# Reshaping an antibody against a DUF7878 protein

The surface covered by this antibody Fv was mostly loops, rich in glutamate and aspartate, beside a helical patch bearing histidine and leucine and flanked by arginines. It belonged to a DUF7878 domain-containing protein from a Chloroflexota bacterium. All structures and binding effects here were computed, and none was tested experimentally.

Target sequence: MISIDFRDARIDGRRPTERHEVLLRIVARLVVTDDGTELFAESEFPIVELAQHLWRWLRVGAVNNSGFTYKSMESEQEDLLWFARESDGWSIGSADRKIAAGVRLEEIRTASERFVDRVSVEIPGSLGVPVRDVIVGS

Starting antibody: VH: QVQLVQSGAEVKKPGASVKVSCKASGYTFSSYGMHWVRQAPGQGLEWIGKIFPSSGKTHFNQKFEDRATLTVDRSTSTVYMELSSLRSEDTAVYYCAKQQRFRLDYWGQGTTVTVSS VL: DIQMTQSPSSLSASVGDRVTITCRTSGNVLFLLAWYQQKPGKAPKLLIYNADALADAVPSRFSGSGSGTDYTLTISSLQPEDFATYYCQHYYDGSITFGGGTKVEIK

Predicted structure:
């Protein structure tokens, strides 16, 4: 079962007070696993911004069977995490690396929902930064 | 340990081209952009452009767009910067630098390119 | 295109002095601004990123501040190894621009 998770969340620099700071200063080690086996990890990942992008995709893109590509608001590296529909299922990747293939859309949806929920609960709890309005707003 | 090792100094005549290499080690090469920055004698830093090794996609400072070419060899974790139609004003130290999010966290040692008649 | 004005272009200071260097941008770069130190004959070294985050192994006497269009690098008590040239750099809209540099010289 695919999981999208994070470890070692922290604030880079000063405590965020503005929306764009909440999106970009909170970073963690992003981890993708399959039944506990680590397939992909990336440090200093802006997990609140990722949660916002996944939440938007879950509302519209996933419902319409559209792919997902994470694009940071301040980066041109548009393929840091992506989901793509293929002839025999879905793929998960980063840049030119295919992390997993033949995945059911429902697994990816469930992993994404769980990730968004974890960020929404654990970041305020551990770092004292409210994030829910940033994730679901605008 | 992240290292960026550049090719040696070059002496060129006006109108020629130069190709500088930058070999990366100590990190996942395809996951991070590689930038090129130059510094003319006694001058500041000037951004030339960048390449994403995963896609080969490039972006350039408009000043260099017509003369600079960036390429990558993923099998050797090496980026190449080629500058054509050289002029004396292109005399500089040329650096490669690894991108981490919004900053250049590791730099090569520099390659001196001298353009003289 | 975002232009960067770094000031002063040079300054003379003594060991122990508090040194302040400023970088002003023609447009809002949010907080996506970095500071670099460069010694003669060496590549630049990252000091500060995200306006105020200290890079690894950088002494705590270095600090950054600012937002929007106005940014500051401060050295709280100048040390002999801090005599160098300092550059600010923005990363916004996919492009990089450097400030003109500030040379910090021994008085």
């Amino acid at each position: 079962m695919i999981s999208i998770d994070f470890r070692d969340a922290r604030i880079d620099g000063r405590r965020p007070t503005e929306r764009h700071e909440v999106l970009l200063r909170i970073v963690a080690r992003l981890v993708v696993t399959d039944d506990g086996t680590e397939l992909f990890a990336e440090s200093e990942f802006p997990i609140v911004e990722l949660a916002q992008h996944l939440w938007r995709w879950l509302r519209v893109g996933a419902v319409n069977n559209s792919g997902f590509t994470y694009k940071s608001m301040e980066s041109e590296q548009e393929d840091l995490l992506w989901f793509a529909r293929e002839s025999d299922g879905w793929s998960i990747g980063s840049a030119d690396r295919k992390i997993a293939a033949g995945v059911r859309l429902e697994e990816i949806r469930t992993a994404s929902e769980r990730f968004v929920d974890r960020v929404s609960v654990e970041i305020p709890g551990s770092l004292g930064v409210p994030v829910r309005d940033v994730i679901v707003g605008s | 340990q992240v290292q960026l090792v550049q090719s040696g100094a070059e002496v060129k005549k006006p109108g020629a081209s130069v190709k500088v290499s930058c070999k990366a080690s100590g990190y996942t090469f395809s996951s991070y952009g590689m930038h090129w920055v130059r510094q003319a004698p006694g001058q500041g830093l000037e951004w030339i452009g960048k390449i994403f090794p995963s896609s080969g996609k490039t972006h350039f400072n408009q000043k260099f767009e017509d003369r600079a070419t960036l390429t990558v060899d993923r099998s050797t974790s090496t980026v190449y910067m080629e500058l054509s139609s050289l002029r004396s004003e292109d005399t500089a130290v040329y650096y490669c630098a690894k991108q981490q999010r919004f900053r250049l966290d590791y730099w090569g040692q520099g390659t001196t390119v001298t353009v003289s008649s | 295109d975002i232009q960067m004005t770094q000031s002063p272009s040079s300054l003379s200071a003594s060991v122990g002095d508090r040194v302040t260097i400023t970088c002003r941008t023609s447009g809002n770069v949010l907080f996506l601004l970095a500071w670099y130190q460069q010694k003669p004959g060496k590549a630049p070294k990252l000091l500060i990123y995200n306006a105020d985050a200290l890079a690894d192994a950088v002494p705590s006497r270095f600090s950054g501040s600012g937002s929007g269009t106005d940014y500051t690098l401060t050295i709280s008590s100048l040390q002999p190894e801090d005599f160098a040239t300092y550059y600010c750099q923005h990363y916004y809209d996919g492009s990089i621009t450097f400030g003109g540099g500030t040379k910090v010289e021994i008085k």

Numbering runs sequentially along each chain. Antibody residues are labelled heavy-chain or light-chain, and their contact partners belong to the target.

## Heavy-chain Leu101 and Gly102, light-chain Arg32

Leucine and glycine in place of heavy-chain Arg101 and Phe102, with arginine in place of light-chain Leu32, came out far behind the starting design in the prediction. Arg101 had hydrogen-bonded to the target's Leu24 backbone and rested against Glu44. Phe102 had touched Leu24 and, like Leu32, Glu74. The variant could not be placed reliably, leaving its contacts unknown.

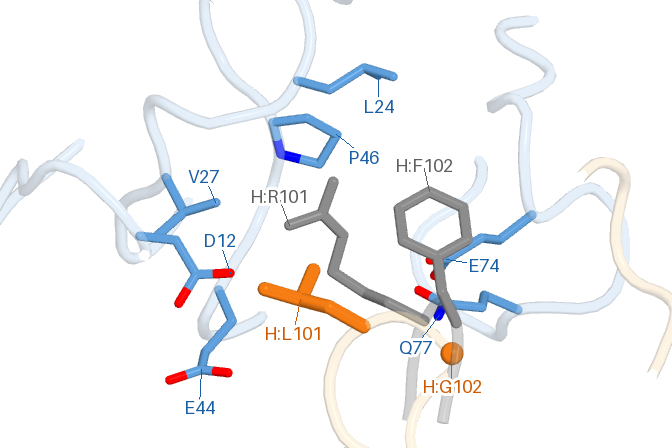
Heavy-chain leucine and glycine (orange) in place of Arg101 and Phe102 (gray), with target residues including Leu24, Glu44 and Glu74 (blue). Only one of the repeated predictions is pictured each time, with dashes for its possible hydrogen bonds; some don't hold up in repeat predictions, and the text doesn't count them.

## Heavy-chain Gly54, light-chain Phe32 and Lys93

Glycine in place of heavy-chain Ser54, with phenylalanine and lysine in place of light-chain Leu32 and Asp93, was predicted to improve binding. This became the running best.

Phe32 kept the contact with target Glu74 and also reached Leu24, plausibly burying more hydrophobic surface. Lys93, like the aspartate, only grazed Glu76, although its charge may have suited the acidic surroundings. Gly54 gave up serine's packing against Ala95 and Asp96. No substitution could be credited alone.

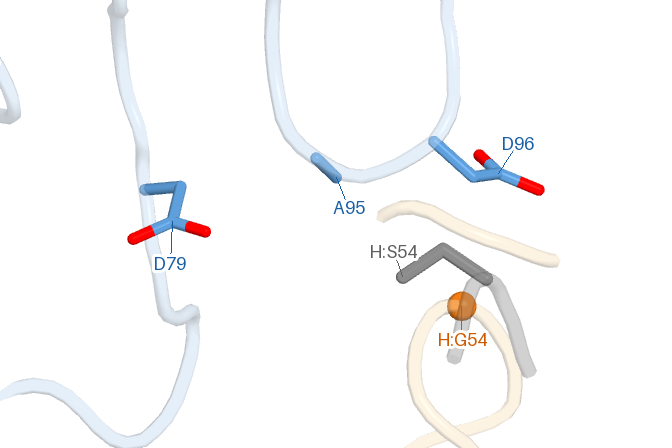
Glycine in place of heavy-chain Ser54, with target Ala95 and Asp96.

## Heavy-chain Tyr28, Asn30 and Trp101

The modelled interaction became much weaker with tyrosine, asparagine and tryptophan in place of heavy-chain Thr28, Ser30 and Arg101. Tyr28 and Asn30 both hydrogen-bonded to target Asp96, and Trp101 spread across Glu44, Phe45, Pro46 and neighbours. However, arginine's charge and its bond to the Leu24 backbone disappeared, and light-chain Asp56 approached the like-charged Glu44. Broader packing perhaps failed to offset poorer electrostatics.

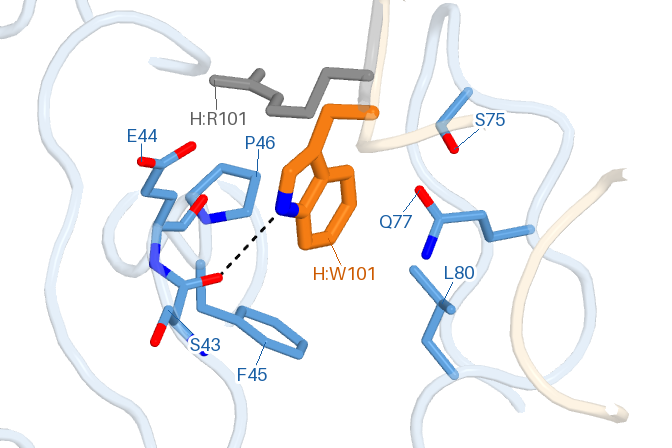
Tryptophan in place of heavy-chain Arg101, with target Glu44, Phe45 and Pro46.

## Light-chain Glu31

Glutamate in place of light-chain Phe31 was predicted to diminish binding sharply. The ring had covered target His20, Glu21, Leu24 and Arg25. No dependable structure emerged, but a carboxylate would probably cover leucine poorly and repel Glu21.

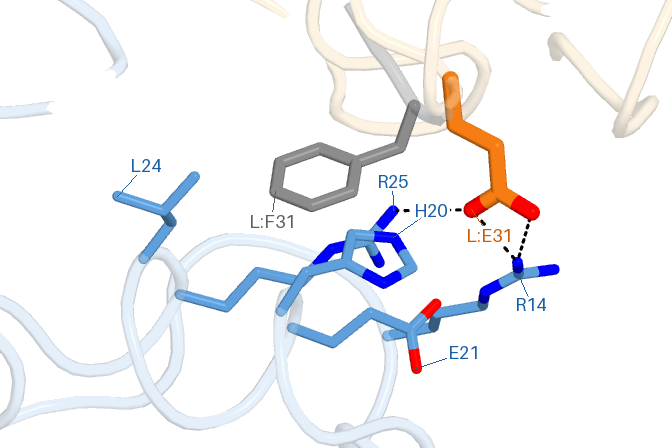
Glutamate in place of light-chain Phe31, with target His20, Glu21, Leu24 and Arg25.

## Heavy-chain Gly30

Glycine in place of heavy-chain Ser30 left predicted binding about level and was not kept. A hydrogen bond to target Asp96 gave way to glancing contacts, suggesting that it had contributed little.

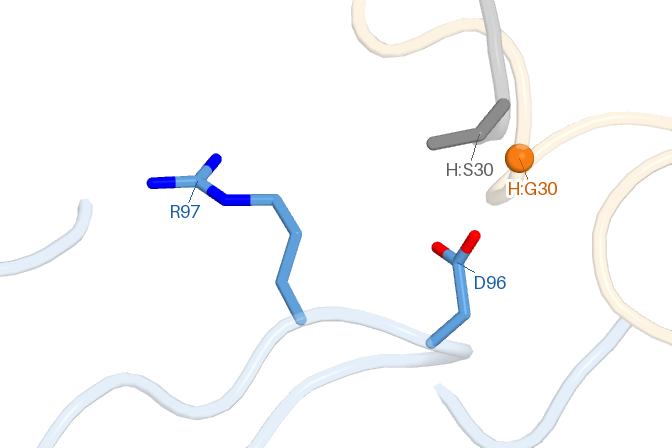
Glycine in place of heavy-chain Ser30, with target Asp96 and Arg97.

## Light-chain Ile30, Val32 and Ser94

Isoleucine, valine and serine in place of light-chain Leu30, Phe32 and Gly94 were predicted to impair binding severely. Leu30 had lain against target His20 and Phe32 against Leu24 and Glu74, while Gly94 had skimmed Glu76. Valine may have lacked the ring's reach, but the complex was too uncertain to tell.

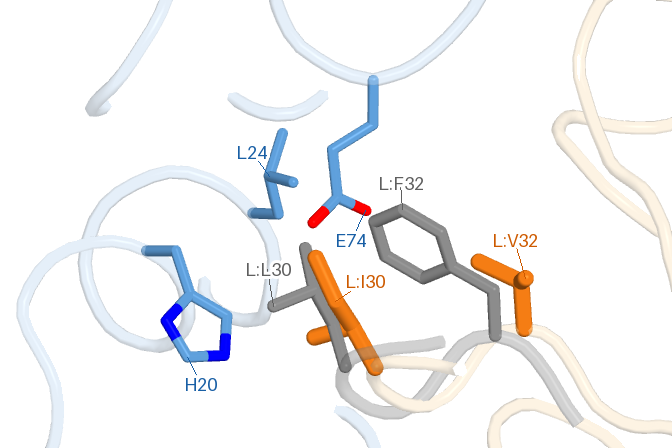
Isoleucine and valine in place of light-chain Leu30 and Phe32, with target His20, Leu24 and Glu74.

## Heavy-chain Ala30 and Leu99, light-chain Tyr31

With alanine and leucine in place of heavy-chain Ser30 and Gln99, and tyrosine in place of light-chain Phe31, the variant fell far behind in the prediction. Ala30 lost the bond to target Asp96, Tyr31 missed Leu24, and heavy-chain Gln100 and Arg101 stopped packing against Glu44. New contacts, including Leu99 against Glu76 and a salt bridge from Arg101 to Asp12, apparently did not compensate.

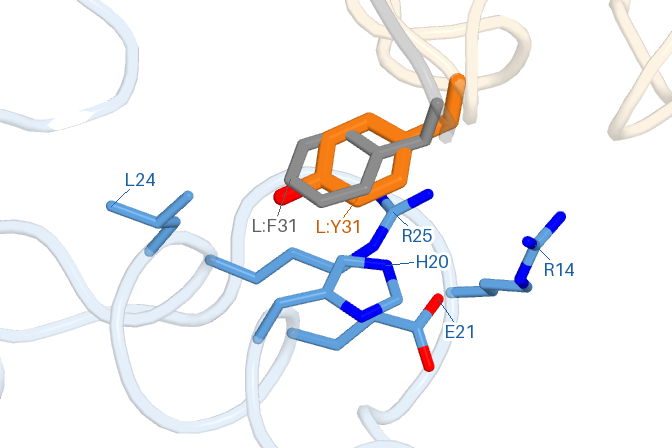
Tyrosine in place of light-chain Phe31, with target His20, Glu21, Leu24 and Arg25.

## Heavy-chain Pro28 and Lys30, light-chain Trp49

Proline and lysine in place of heavy-chain Thr28 and Ser30, with tryptophan in place of light-chain Tyr49, greatly weakened the modelled interaction. Pro28, like threonine, made no lasting contact. Lys30 and Trp49 touched target Asp96 and Asp12 respectively, but without the hydrogen bonds of their hydroxyl-bearing predecessors. Heavy-chain Arg101 also lost its packing against Glu44.

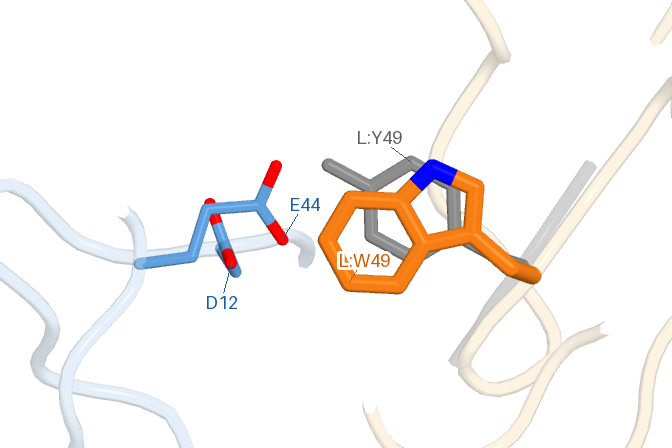
Tryptophan in place of light-chain Tyr49, with target Asp12 and Glu44.

## Heavy-chain Ser54 and Lys101, light-chain Lys91

Serine and lysine in place of heavy-chain Gly54 and Arg101, with lysine in place of light-chain Tyr91, were predicted to diminish binding. Lys101 gained a salt bridge to target Glu74 and bonded to the backbone of Glu44 instead of Leu24. Lys91 lost tyrosine's bond to the Glu74 backbone, while Ser54 merely brushed Asp96. Added positive charge seemed insufficient to replace specific hydrogen bonds.

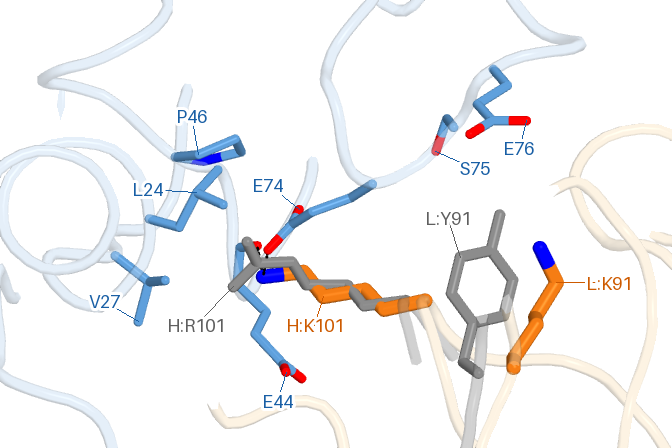
Lysines in place of heavy-chain Arg101 and light-chain Tyr91, with target Leu24, Glu44 and Glu74.

## Heavy-chain Tyr31, light-chain Ile30 and Trp31

Tyrosine in place of heavy-chain Ser31, with isoleucine and tryptophan in place of light-chain Leu30 and Phe31, came out behind in the prediction. Tyr31 reached target Phe40, but Ile30 loosened from His20 and light-chain Asn50 lost its backbone bond to Arg25. Trp31 retained only His20 of phenylalanine's partners, suggesting that the larger ring fitted poorly.

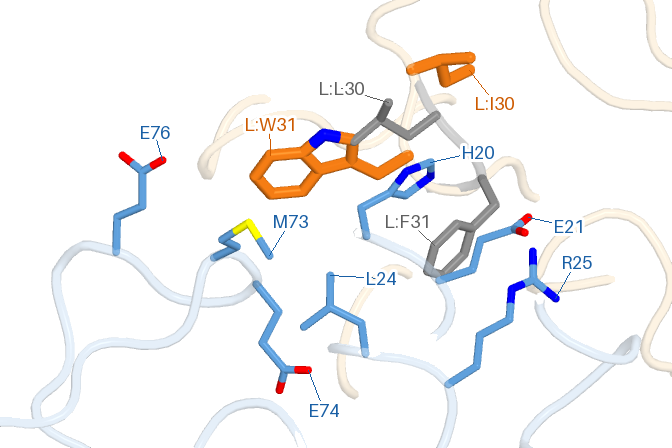
Isoleucine and tryptophan in place of light-chain Leu30 and Phe31, with target His20, Leu24 and Arg25.

## Light-chain Glu52

Glutamate in place of light-chain Asp52 was predicted to impair binding. Aspartate had formed salt bridges with target Arg14 and Arg25, whereas glutamate held only Arg14. Light-chain Asn50 also released Arg25, and heavy-chain packing against Glu44 was lost. With charge unchanged, the extra methylene probably upset the geometry.

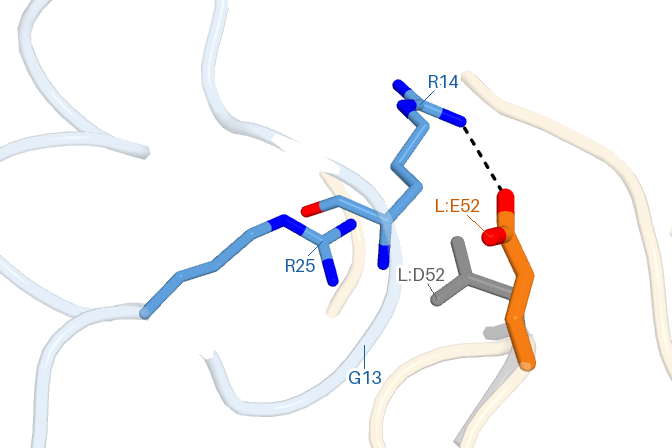
Glutamate in place of light-chain Asp52, with target Arg14 and Arg25.

## Light-chain Phe91

The modelled interaction grew weaker with phenylalanine in place of light-chain Tyr91. Removing the hydroxyl eliminated the hydrogen bond to the target's Glu74 backbone and left the ring without a steady partner, the likely cause. Heavy-chain Gln100 also lost packing against Glu44.

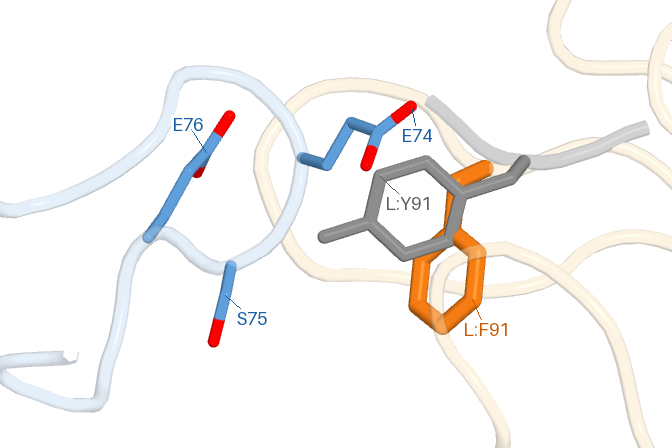
Phenylalanine in place of light-chain Tyr91, with target Glu74, Ser75 and Glu76.

## Heavy-chain Leu31

Leucine in place of heavy-chain Ser31 was predicted to boost binding and joined the running best. Serine had scarcely reached target Glu42 and Gln77. Leucine settled against Glu42 and Ser94, and heavy-chain Thr28 gained a hydrogen bond to Glu42. Even glutamate offers nonpolar carbons, so leucine may have filled a gap beside them.

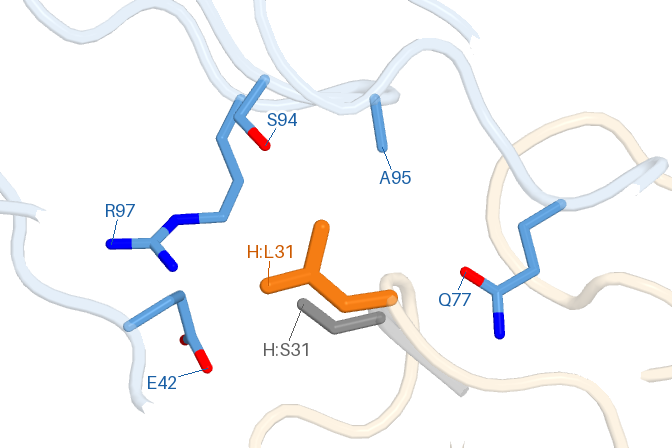
Leucine in place of heavy-chain Ser31, with target Glu42, Gln77 and Ser94.

## Heavy-chain Tyr52

Tyrosine in place of heavy-chain Phe52 made little difference to predicted binding, so phenylalanine stayed. The ring still met target Gln77 and Glu78 but left Glu76, and the hydroxyl added no bond to the target.

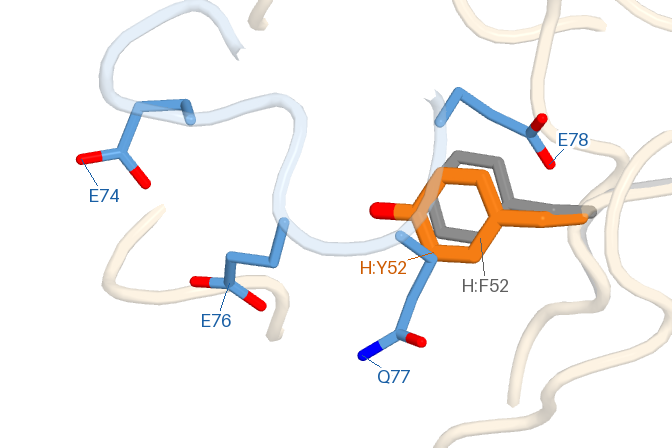
Tyrosine in place of heavy-chain Phe52, with target Glu76, Gln77 and Glu78.

## Heavy-chain Ser29

Serine in place of heavy-chain Phe29 came out ahead in the prediction and was carried forward. Phenylalanine had made no stable target contact, whereas serine took over the hydrogen bond to Glu42 from heavy-chain Thr28, which also left Arg97. Heavy-chain Leu31 traded Ser94 for the more hydrophobic Leu80. Because phenylalanine here usually anchors the antibody loop internally, its removal may have let the loop resettle.

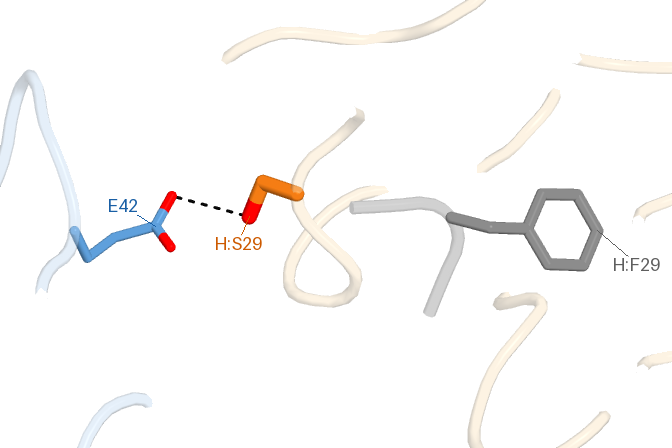
Serine in place of heavy-chain Phe29, with target Glu42 and the old binder laid onto the new pose.

## Heavy-chain Tyr102

With tyrosine in place of heavy-chain Phe102, the modelled interaction was essentially unchanged, and the running best stood. Packing against target Glu74 gave way to faint contacts with Leu24, Ser72 and Met73. The contacts did not explain this tolerance.

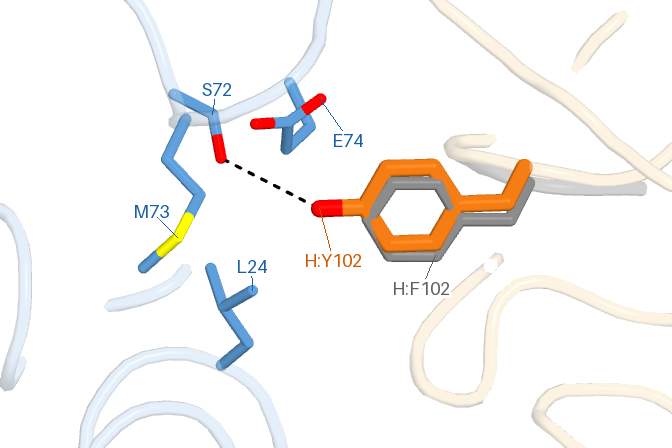
Tyrosine in place of heavy-chain Phe102, with target Leu24, Ser72, Met73 and Glu74.

## Heavy-chain Asp59

Aspartate in place of heavy-chain His59 came out roughly even in the prediction and was not adopted. Histidine had grazed target Glu76 and aspartate grazed Gln77, so the position was probably too peripheral for its charge to matter.

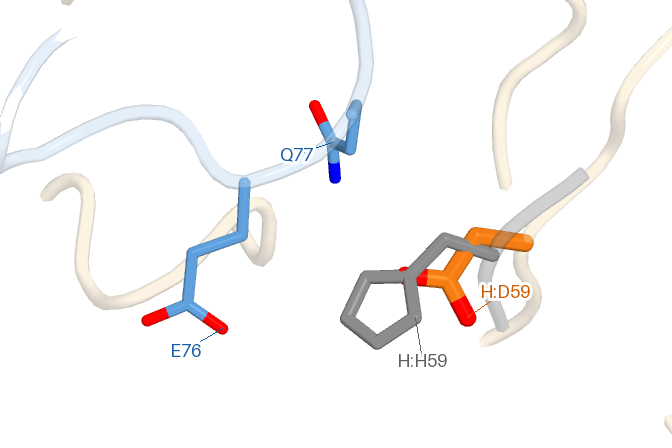
Aspartate in place of heavy-chain His59, with target Glu76 and Gln77.

## The overall best design

Final antibody: VH: QVQLVQSGAEVKKPGASVKVSCKASGYTSSLYGMHWVRQAPGQGLEWIGKIFPGSGKTHFNQKFEDRATLTVDRSTSTVYMELSSLRSEDTAVYYCAKQQRFRLDYWGQGTTVTVSS VL: DIQMTQSPSSLSASVGDRVTITCRTSGNVLFFLAWYQQKPGKAPKLLIYNADALADAVPSRFSGSGSGTDYTLTISSLQPEDFATYYCQHYYKGSITFGGGTKVEIK

This design carried heavy-chain Ser29, Leu31 and Gly54 with light-chain Phe32 and Lys93. It came out far ahead of the start in the prediction, with a confidently modelled interface.

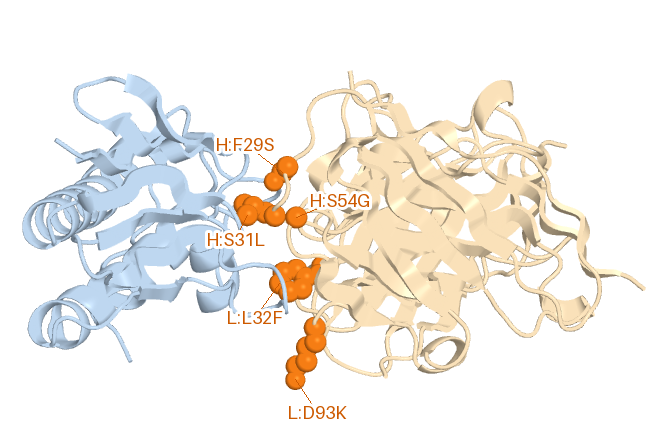
The final complex, with the target pale blue, the binder pale orange and the substituted side chains as orange spheres.

## What this target wants from a binder

At the target's helical patch, the predictions favored hydrophobic cover: light-chain Leu30 against His20, and light-chain Phe31 and Phe32 against Leu24. Glutamate at light-chain position 31 was strongly disfavored, and variants with tyrosine or tryptophan there also trailed, though alongside other substitutions.

For polar contacts, they favored precise reach: a short carboxylate at light-chain Asp52 beside target Arg14 and Arg25, and a hydroxyl on light-chain Tyr91, which bonded to Gln77 in the final model. Lengthening the former or removing the latter weakened predicted binding. Light-chain Tyr49 held Asp12, while heavy-chain Gln100, Arg101 and Arg103 engaged Glu44. Every variant replacing Arg101 fell behind, although none isolated that change.

Near target Glu42 and Leu80, the predictions favored a small hydrogen-bonding residue at heavy-chain position 29 and an aliphatic one at 31. Heavy-chain positions 30, 52, 59 and 102 tolerated the single substitutions tried, without predicted gain.